# Design of a minibinder against an ArsR family transcriptional regulator

The target is an ArsR family transcriptional regulator from Gammaproteobacteria.

Target sequence: MSADKFFKCLADETRLRCLALLYSRDALCVCDLTEALETSQPKISRHLAQLRACDLVSDHREGQWVFYRLHPDLAPWQLNVLNSTHAALASKLTFREDLRRLEAAEYRKPATRCP

Starting binder sequence: MESSPEEIEEALERLRRPMREVFPENGVSEAERDAFYPLARVLLRLGMGPEEVRKIVEDAVRQASRSR

Folding the sequences together gives this model.
């Protein structure tokens, strides 16, 4: 994947926040991301589709649920950029609140909504 | 943090000069350069300072250049 395509895909607030959460977790479903970012499922699904089209995330299905993860074929330099971005976001209020909401959702997660 | 759109664009303008000097000499295309500034804008909007953003973008340029 070219560097310009990679950076263009990172250059959106919602997409960058999704990527940072996926960097801190192995896989997340759409409902987890929706709760963490406090936005609608259609908006999250649209951004995830864009990330998939850029080859930044991949998805797999388990029953009726779709799980997203960072694409397994990301090059080391791409992972290093994601790491640096995540580390810089770790102290910022927006991302700390995203992570807090994700952790709360993981605690309350019913078996039928997300594994 | 209430950076106005004008403050964000001023910070981006200060970043353009250092990045112009890195991009051409490292084989970074105009398209790659153009992609970095929108990312820098998002990072500024998320509350990062200009020097923090500059470091992230410069490191990304160096790493992308080495992957060629």
């Amino acid at each position: 994947m070219s560097a310009d395509k990679f950076f263009k895909c990172l250059a959106d607030e919602t997409r960058l926040r999704c990527l940072a959460l996926l960097y801190s977790r192995d896989a997340l479903c759409v409902c987890d991301l929706t709760e963490a970012l406090e936005t609608s499922q259609p908006k999250i699904s649209r951004h995830l589709a864009q990330l998939r089209a850029c080859d930044l995330v991949s998805d797999h299905r388990e029953g009726q649920w779709v799980f997203y993860r960072l694409h397994p074929d990301l090059a080391p330099w791409q992972l290093n950029v994601l790491n640096s971005t995540h580390a810089a976001l770790a102290s910022k209020l927006t991302f700390r609140e995203d992570l807090r909401r994700l952790e709360a959702a993981e605690y309350r997660k019913p078996a039928t909504r997300c594994p | 943090m209430e950076s106005s759109p004008e403050e964000i664009e001023e910070a981006l303008e200060r970043l353009r000069r250092p990045m112009r000097e890195v991009f051409p000499e490292n084989g970074v295309s105009e398209a790659e350069r153009d992609a970095f500034y929108p990312l820098a804008r998002v990072l500024l909007r998320l509350g990062m300072g200009p020097e923090e953003v500059r470091k992230i973008v410069e490191d990304a340029v160096r790493q992308a250049s080495r992957s060629r």

Every structure and every effect on binding described here comes from computation, so each is a plausible estimate and none is a measurement.

Design 1. Changing the binder's Phe36 to Met and Ala64 to Ser leaves predicted affinity about the same. Met36, in helix 2, lies against the target's Phe7 as the phenylalanine does. Ser64, in helix 3, keeps the contact with the target's Trp77 and also reaches Phe7, while binder Leu39 loses touch with that ring. The pair seems only to rearrange the packing around Phe7, and neither edit is kept.

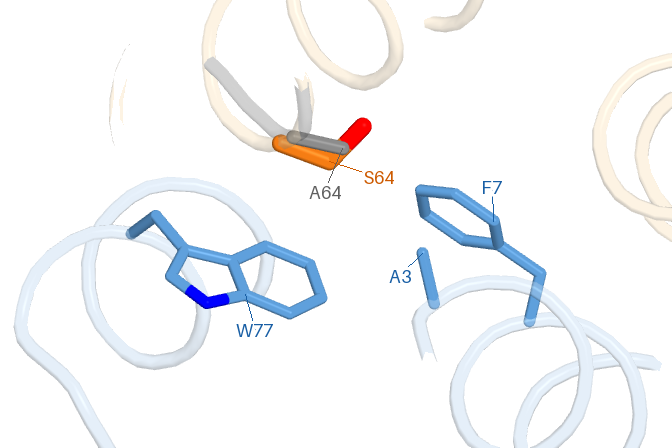
Ala64 to Ser near the target's Ala3, Phe7 and Trp77, with the old side chain in gray, the new one in orange and target residues in blue. These views use one predicted model apiece and draw its polar contacts as dashes; the text follows the consensus of the predictions, so the two can differ.

Design 2. Glu52 to Trp, in helix 3, gives a poorer predicted binder than the starting design. The glutamate forms a salt bridge with the target's Lys92, whereas the uncharged tryptophan rests against the target's Ala88. Elsewhere, binder Val61 gains contact with target Phe7, and binder Ser67 loses its hydrogen bond to target Trp77. The new nonpolar contacts probably fail to make up for the lost charge pair, and Glu52 stays.

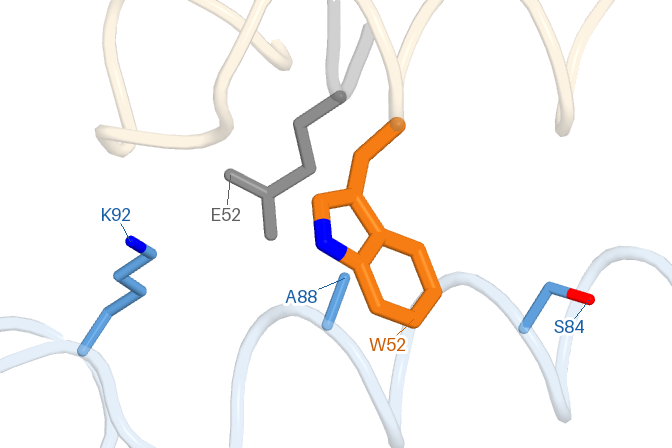
Glu52 to Trp, shown with the target's Ser84, Ala88 and Lys92.

Design 3. With Val42 to His, in helix 2, computed binding goes down sharply. The valine sits against the target's Ala11, Asp12 and Glu13, where a short loop leads into a helix. With histidine, the binder cannot be placed reliably, so there are no new contacts to interpret. A larger, polar ring may simply not fit here, and the edit is dropped.

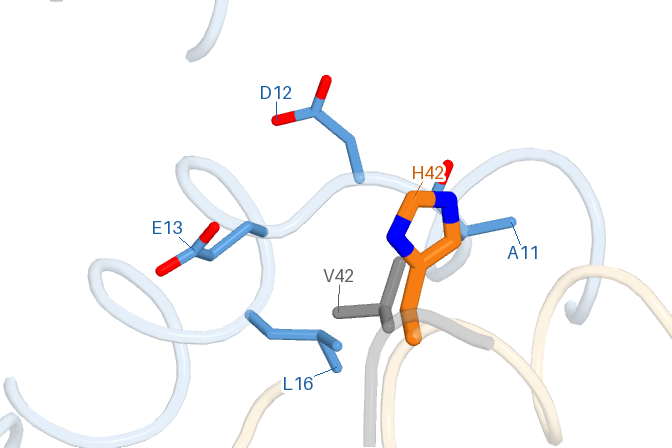
Val42 to His, shown with the target's Ala11, Asp12, Glu13 and Leu16.

Design 4. Leu46 to Glu, also in helix 2, is predicted to impair binding severely. The leucine touches the target's Glu13, Leu89 and Thr94, while the glutamate version yields no trustworthy arrangement of the complex. A likely explanation is that the edit removes a hydrophobic partner for Leu89 and puts a negative charge beside Glu13. The starting sequence remains the best design so far.

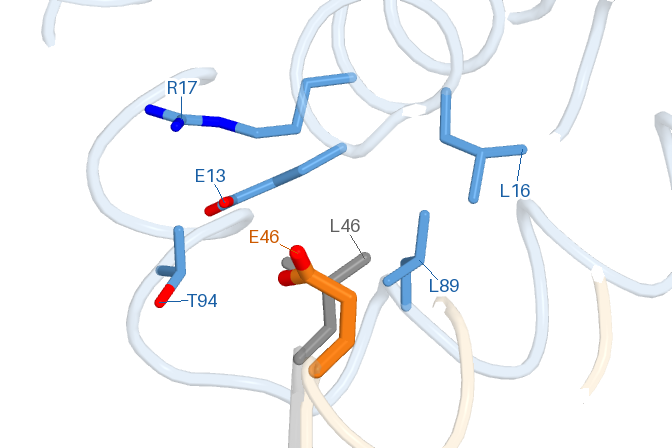
Leu46 to Glu amid the target's Glu13, Leu16, Arg17, Leu89 and Thr94.

Design 5. Ser67 to Leu, near the binder's C-terminus, makes little difference to computed binding. The serine both touches the target's Trp77 and forms a hydrogen bond with it; leucine keeps only the packing. Either the hydrogen bond is worth little or the larger nonpolar surface compensates for it. The edit is not retained.

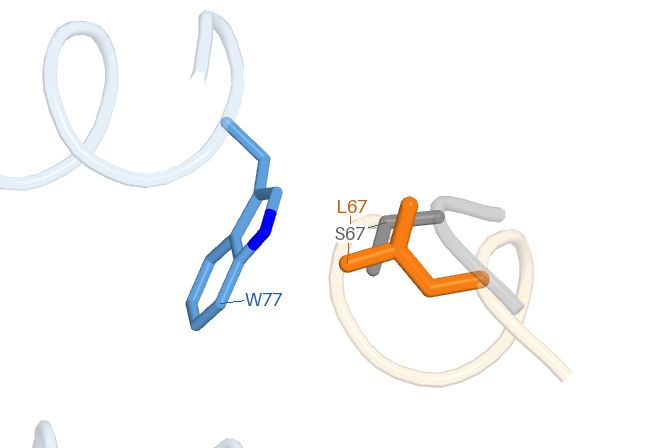
Ser67 to Leu beside the target's Trp77.

Design 6. Predicted affinity increases when Leu39, in helix 2, is changed to Phe. The leucine contacts the target's Phe7, Leu10 and Ala11, and the phenylalanine keeps Phe7 and Leu10 but trades Ala11 for Leu16. Binder Val42 now meets Leu16 too, although binder Ala35 loses contact with target Lys8. A broad aromatic ring plausibly fills this hydrophobic patch more completely. This becomes the best design so far, and Phe39 is carried forward.

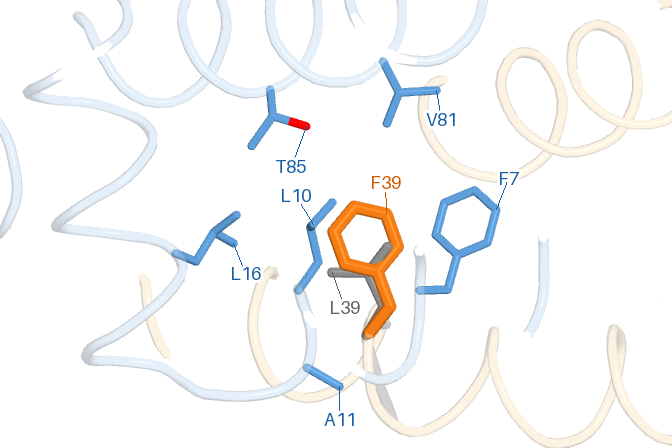
Leu39 to Phe among the target's Phe7, Leu10, Ala11, Leu16, Val81 and Thr85.

Design 7. Val42 to Thr is computed to be roughly neutral against the Phe39 design. Threonine stays against the target's Ala11, Asp12 and Glu13 but does not reach Leu16. Binder Phe39 also loses Leu16, and binder Glu32 and Leu46 lose the target's Ala3 and Thr94, respectively. Threonine has nearly the size and branching of valine, which may explain why it is tolerated where histidine is not. Val42 stays.

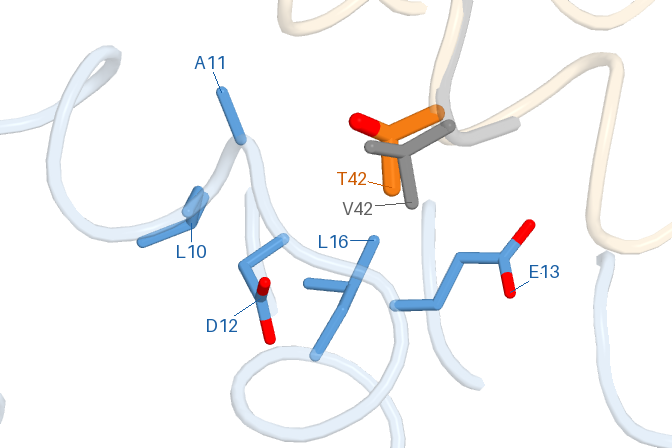
Val42 to Thr, shown with the target's Leu10 through Glu13 and Leu16.

Design 8. Glu2 to Arg, in the binder's N-terminal loop, makes a better predicted binder. The glutamate has no lasting contact with the target, while the arginine forms a salt bridge with the target's Glu13. The charge reversal probably helps by giving this acidic residue a partner, and it may also relieve some repulsion. The best design so far now carries Arg2 and Phe39.

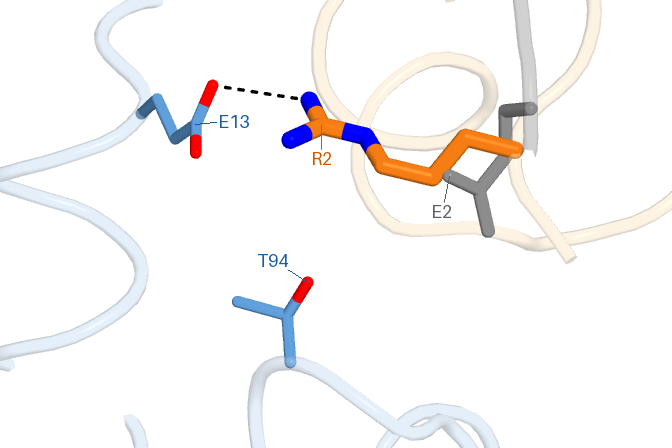
Glu2 to Arg near the target's Glu13 and Thr94.

Design 9. Computed binding holds about level with Ala60 to Ser, in helix 3. The alanine touches the target's Phe7 and Val81. Serine keeps only Phe7, and binder Gln63 picks up Val81. The added hydroxyl has no evident partner among these nonpolar residues but seems small enough to be accommodated. The edit is left out.

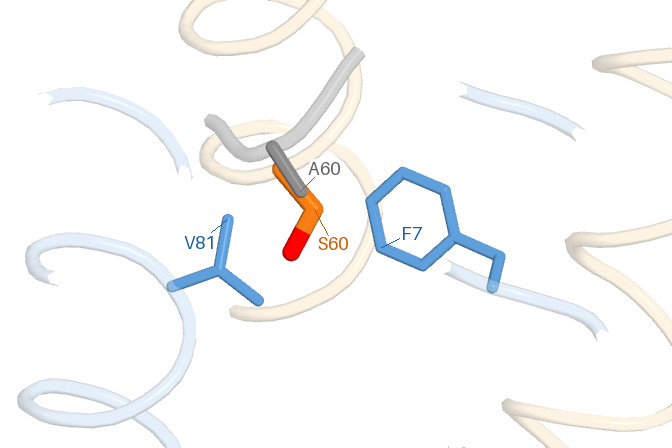
Ala60 to Ser beside the target's Phe7 and Val81.

Design 10. Gln63 to Ala, in helix 3, has no clear effect on predicted affinity. The glutamine lies against the target's Trp77 and Asn80 and forms a hydrogen bond with Asn80; alanine retains only Trp77. Contact with target Val81 passes from binder Ala60 to Phe39. The result suggests that the hydrogen bond contributes little, perhaps because water can satisfy the same polar groups. Gln63 remains.

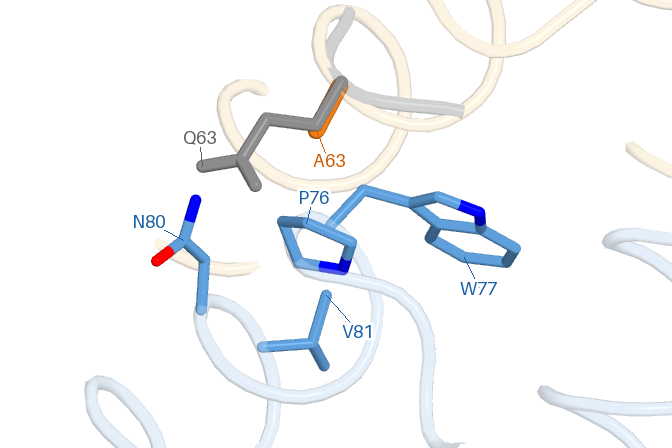
Gln63 to Ala, shown with the target's Pro76, Trp77, Asn80 and Val81.

Design 11. Together, Phe36 to Leu and Ala60 to Ser give a predicted binder comparable to the best design so far. Leu36 maintains the contact with the target's Phe7, and this time Ser60 touches both Phe7 and Val81. Taken with the methionine in design 1, this suggests that a nonpolar side chain at position 36 need not be aromatic. Neither edit is adopted.

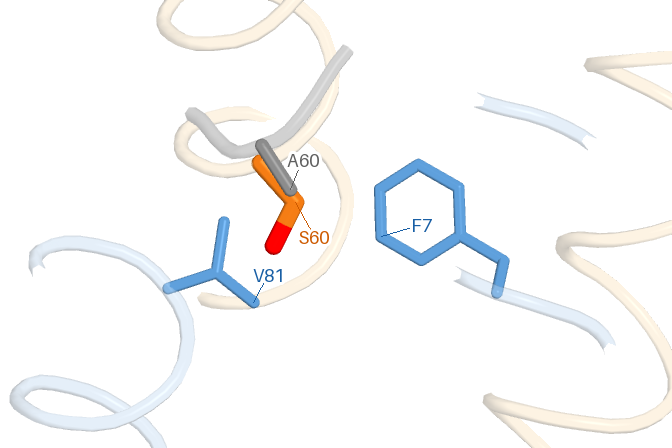
Ala60 to Ser, shown with the target's Phe7 and Val81.

Design 12. Phe39 to Met is computed to be unfavorable. Methionine still touches the target's Phe7 and Leu10 but, like the original leucine, falls short of Leu16. Both aliphatic side chains thus fare worse than phenylalanine, which suggests that this patch prefers the bulk and rigid face of a ring. The Leu16 contact alone may not be the reason, since design 7 loses it without a clear cost. Phe39 is kept.

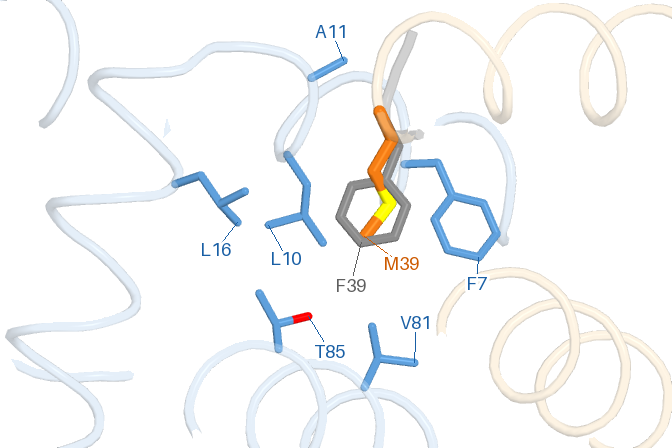
Phe39 to Met among the target's Phe7, Leu10, Ala11, Leu16, Val81 and Thr85.

Design 13. Predicted affinity is essentially unchanged by Ser67 to Ala. In the best design so far, the serine touches the target's Trp77 without a hydrogen bond, and alanine does the same. Serine, leucine and alanine all behave similarly, so this end of helix 3 appears undemanding. The serine is left in place.

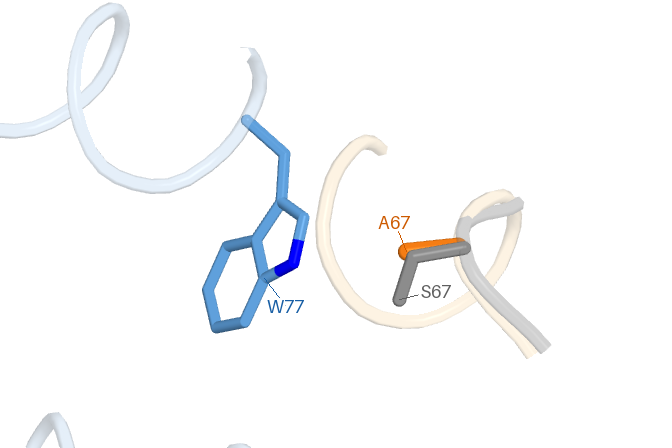
Ser67 to Ala beside the target's Trp77.

Design 14. Computed binding goes down with Leu46 to Phe. In the best design so far, the leucine is surrounded by the target's Glu13, Leu16, Arg17, Leu89 and Thr94, and phenylalanine touches the same residues. The only loss is between binder Val42 and target Leu16, so the contacts do not readily explain the result. The ring may fit less comfortably than leucine does, which would mean that shape matters here as well as hydrophobicity. The edit is discarded.

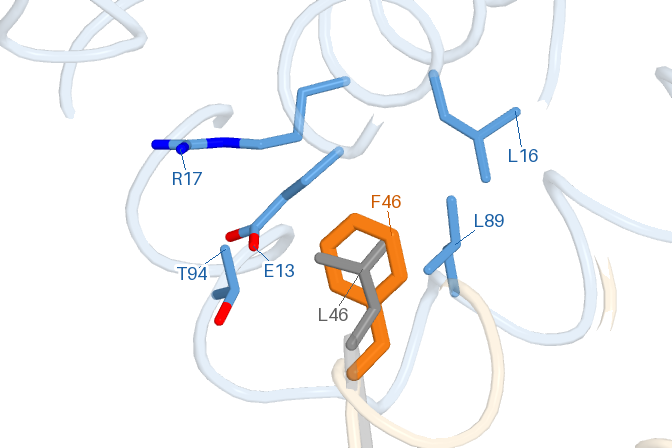
Leu46 to Phe amid the target's Glu13, Leu16, Arg17, Leu89 and Thr94.

Design 15. Ala60 to Phe neither raises nor lowers predicted affinity appreciably. The ring adds the target's Ala3 and Trp77 to the existing contacts with Phe7 and Val81. Binder Phe39 gains target Val81, and binder Met48 exchanges target Lys92 for Thr85, but binder Ala64 and Ser67 both lose Trp77. The large side chain seems to take over packing that its neighbors otherwise supply, with no net benefit. Ala60 stays.

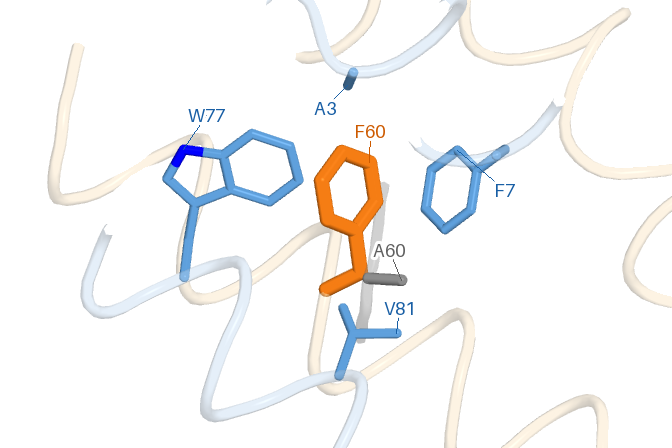
Ala60 to Phe among the target's Ala3, Phe7, Trp77 and Val81.

Design 16. With Val42 to Leu, predicted affinity decreases. Leucine touches the same target residues as valine: Ala11, Asp12, Glu13 and Leu16. Farther along the binder, however, Leu46 loses the target's Arg17 and Thr94 and Met48 loses its Lys92, while Phe39 gains its Val81. The longer side chain may act as a wedge that holds the end of helix 2 away from the target. The edit is not carried forward.

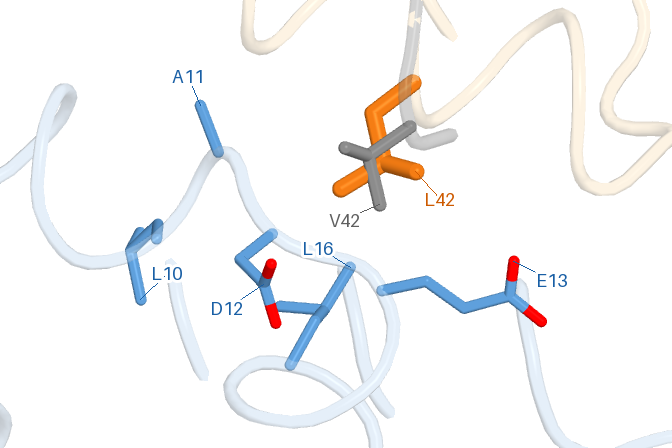
Val42 to Leu, shown with the target's Leu10 through Glu13 and Leu16.

Design 17. Combining Val42 to Thr with Ala60 to Ser leaves computed binding near that of the best design so far. Thr42 preserves the contacts with the target's Ala11, Asp12, Glu13 and Leu16, and Ser60 those with Phe7 and Val81. Binder Arg45 now touches target Glu13, and binder Gln63 touches Val81. These small polar side chains appear to be tolerated together much as they are separately, and neither is kept.

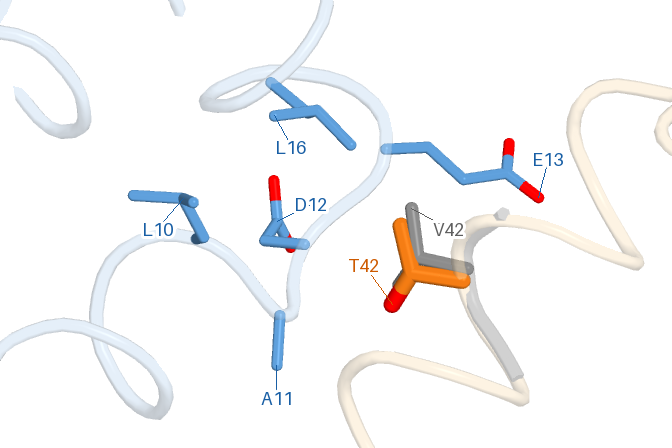
Val42 to Thr beside the target's Leu10, Ala11, Asp12, Glu13 and Leu16.

Design 18. Val42 to Phe produces a much poorer predicted binder. The ring touches the target's Glu13 and Leu16 but loses Ala11 and Asp12. Binder Arg2 also loses its salt bridge with Glu13, and binder Leu46 parts from Glu13 and target Arg17. Since histidine, leucine and phenylalanine all do worse despite their different polarities, excess size is the likeliest common cause. Val42 is retained.

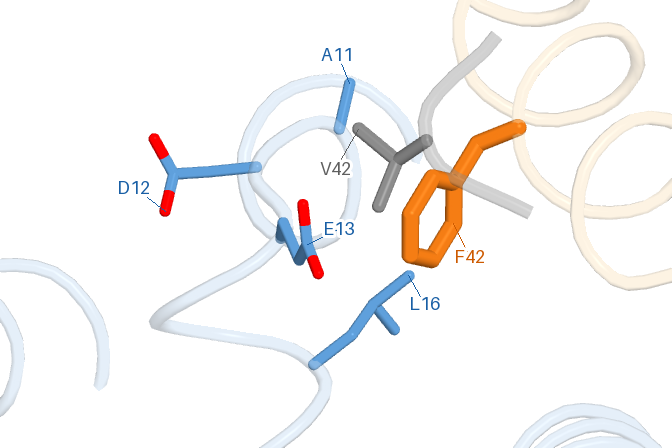
Val42 to Phe, shown with the target's Ala11, Asp12, Glu13 and Leu16.

Design 19. Val42 to Thr together with Ala64 to Val is predicted to improve binding. Thr42 keeps all of the valine's contacts. Where Ala64 touches only the target's Trp77, Val64 also reaches Ala3 and Phe7, plausibly filling a nonpolar gap between them. Binder Arg45 gains target Glu13, and binder Ala60 loses target Val81. Thr42 brings no clear gain in designs 7 and 17, but Val64 is never tested alone, so the improvement can be assigned only to the pair. Both edits are kept.

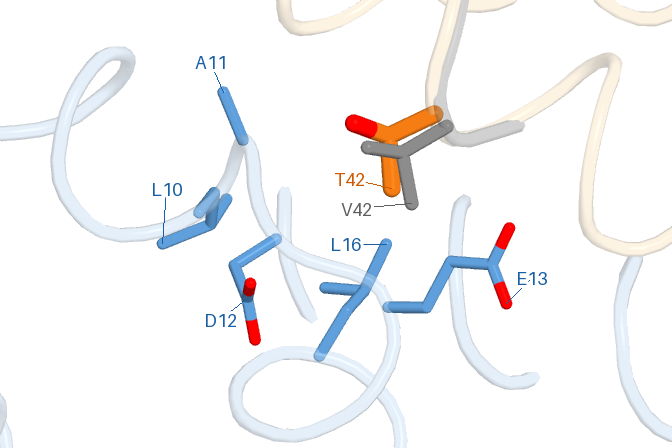
Val42 to Thr, drawn with the target's Leu10 through Glu13 and Leu16.

Design 19 is the best overall. It carries Glu2 to Arg, Leu39 to Phe, Val42 to Thr and Ala64 to Val, and it is a far better predicted binder than the starting design, with a confidently modelled interface.

Final binder sequence: MRSSPEEIEEALERLRRPMREVFPENGVSEAERDAFYPFARTLLRLGMGPEEVRKIVEDAVRQVSRSR

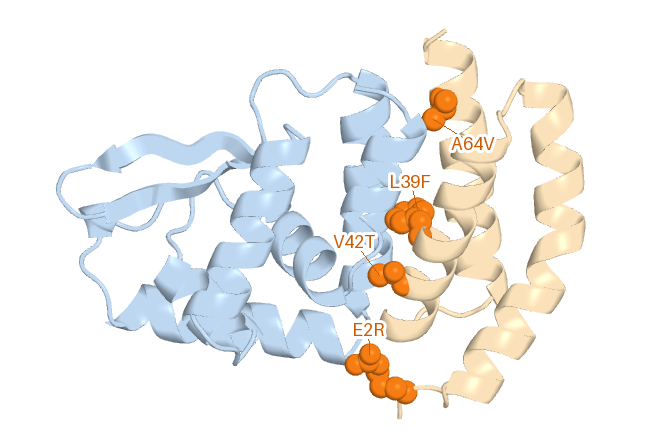
The whole final complex, with the target in pale blue, the binder in pale orange and the side chains that differ from the start as orange spheres.

For this target, the predictions favor a closely fitted, largely nonpolar face on binder helix 2. Position 39 does best with phenylalanine against the target's Phe7 and Leu10, ahead of leucine or methionine. Position 42 needs a small, beta-branched residue, valine or threonine, against the target's Ala11 through Glu13. Position 46 prefers leucine in the site formed by the target's Glu13, Leu16, Arg17 and Leu89. Around this core, the predictions favor complementary charges, with binder Arg2 facing target Glu13 and binder Glu52 facing target Lys92.

The binder residues around the target's Phe7 and Trp77 appear more forgiving. Position 36 accepts methionine or leucine in the combinations tried, position 60 takes small or large side chains, and the hydrogen bonds from positions 63 and 67 seem dispensable. Valine at position 64 is favored, at least alongside Thr42. The changes to avoid, according to the predictions, are side chains larger than valine or threonine at 42, an acid or an aromatic ring at 46, and giving up either the ring at 39 or the salt bridge at 52.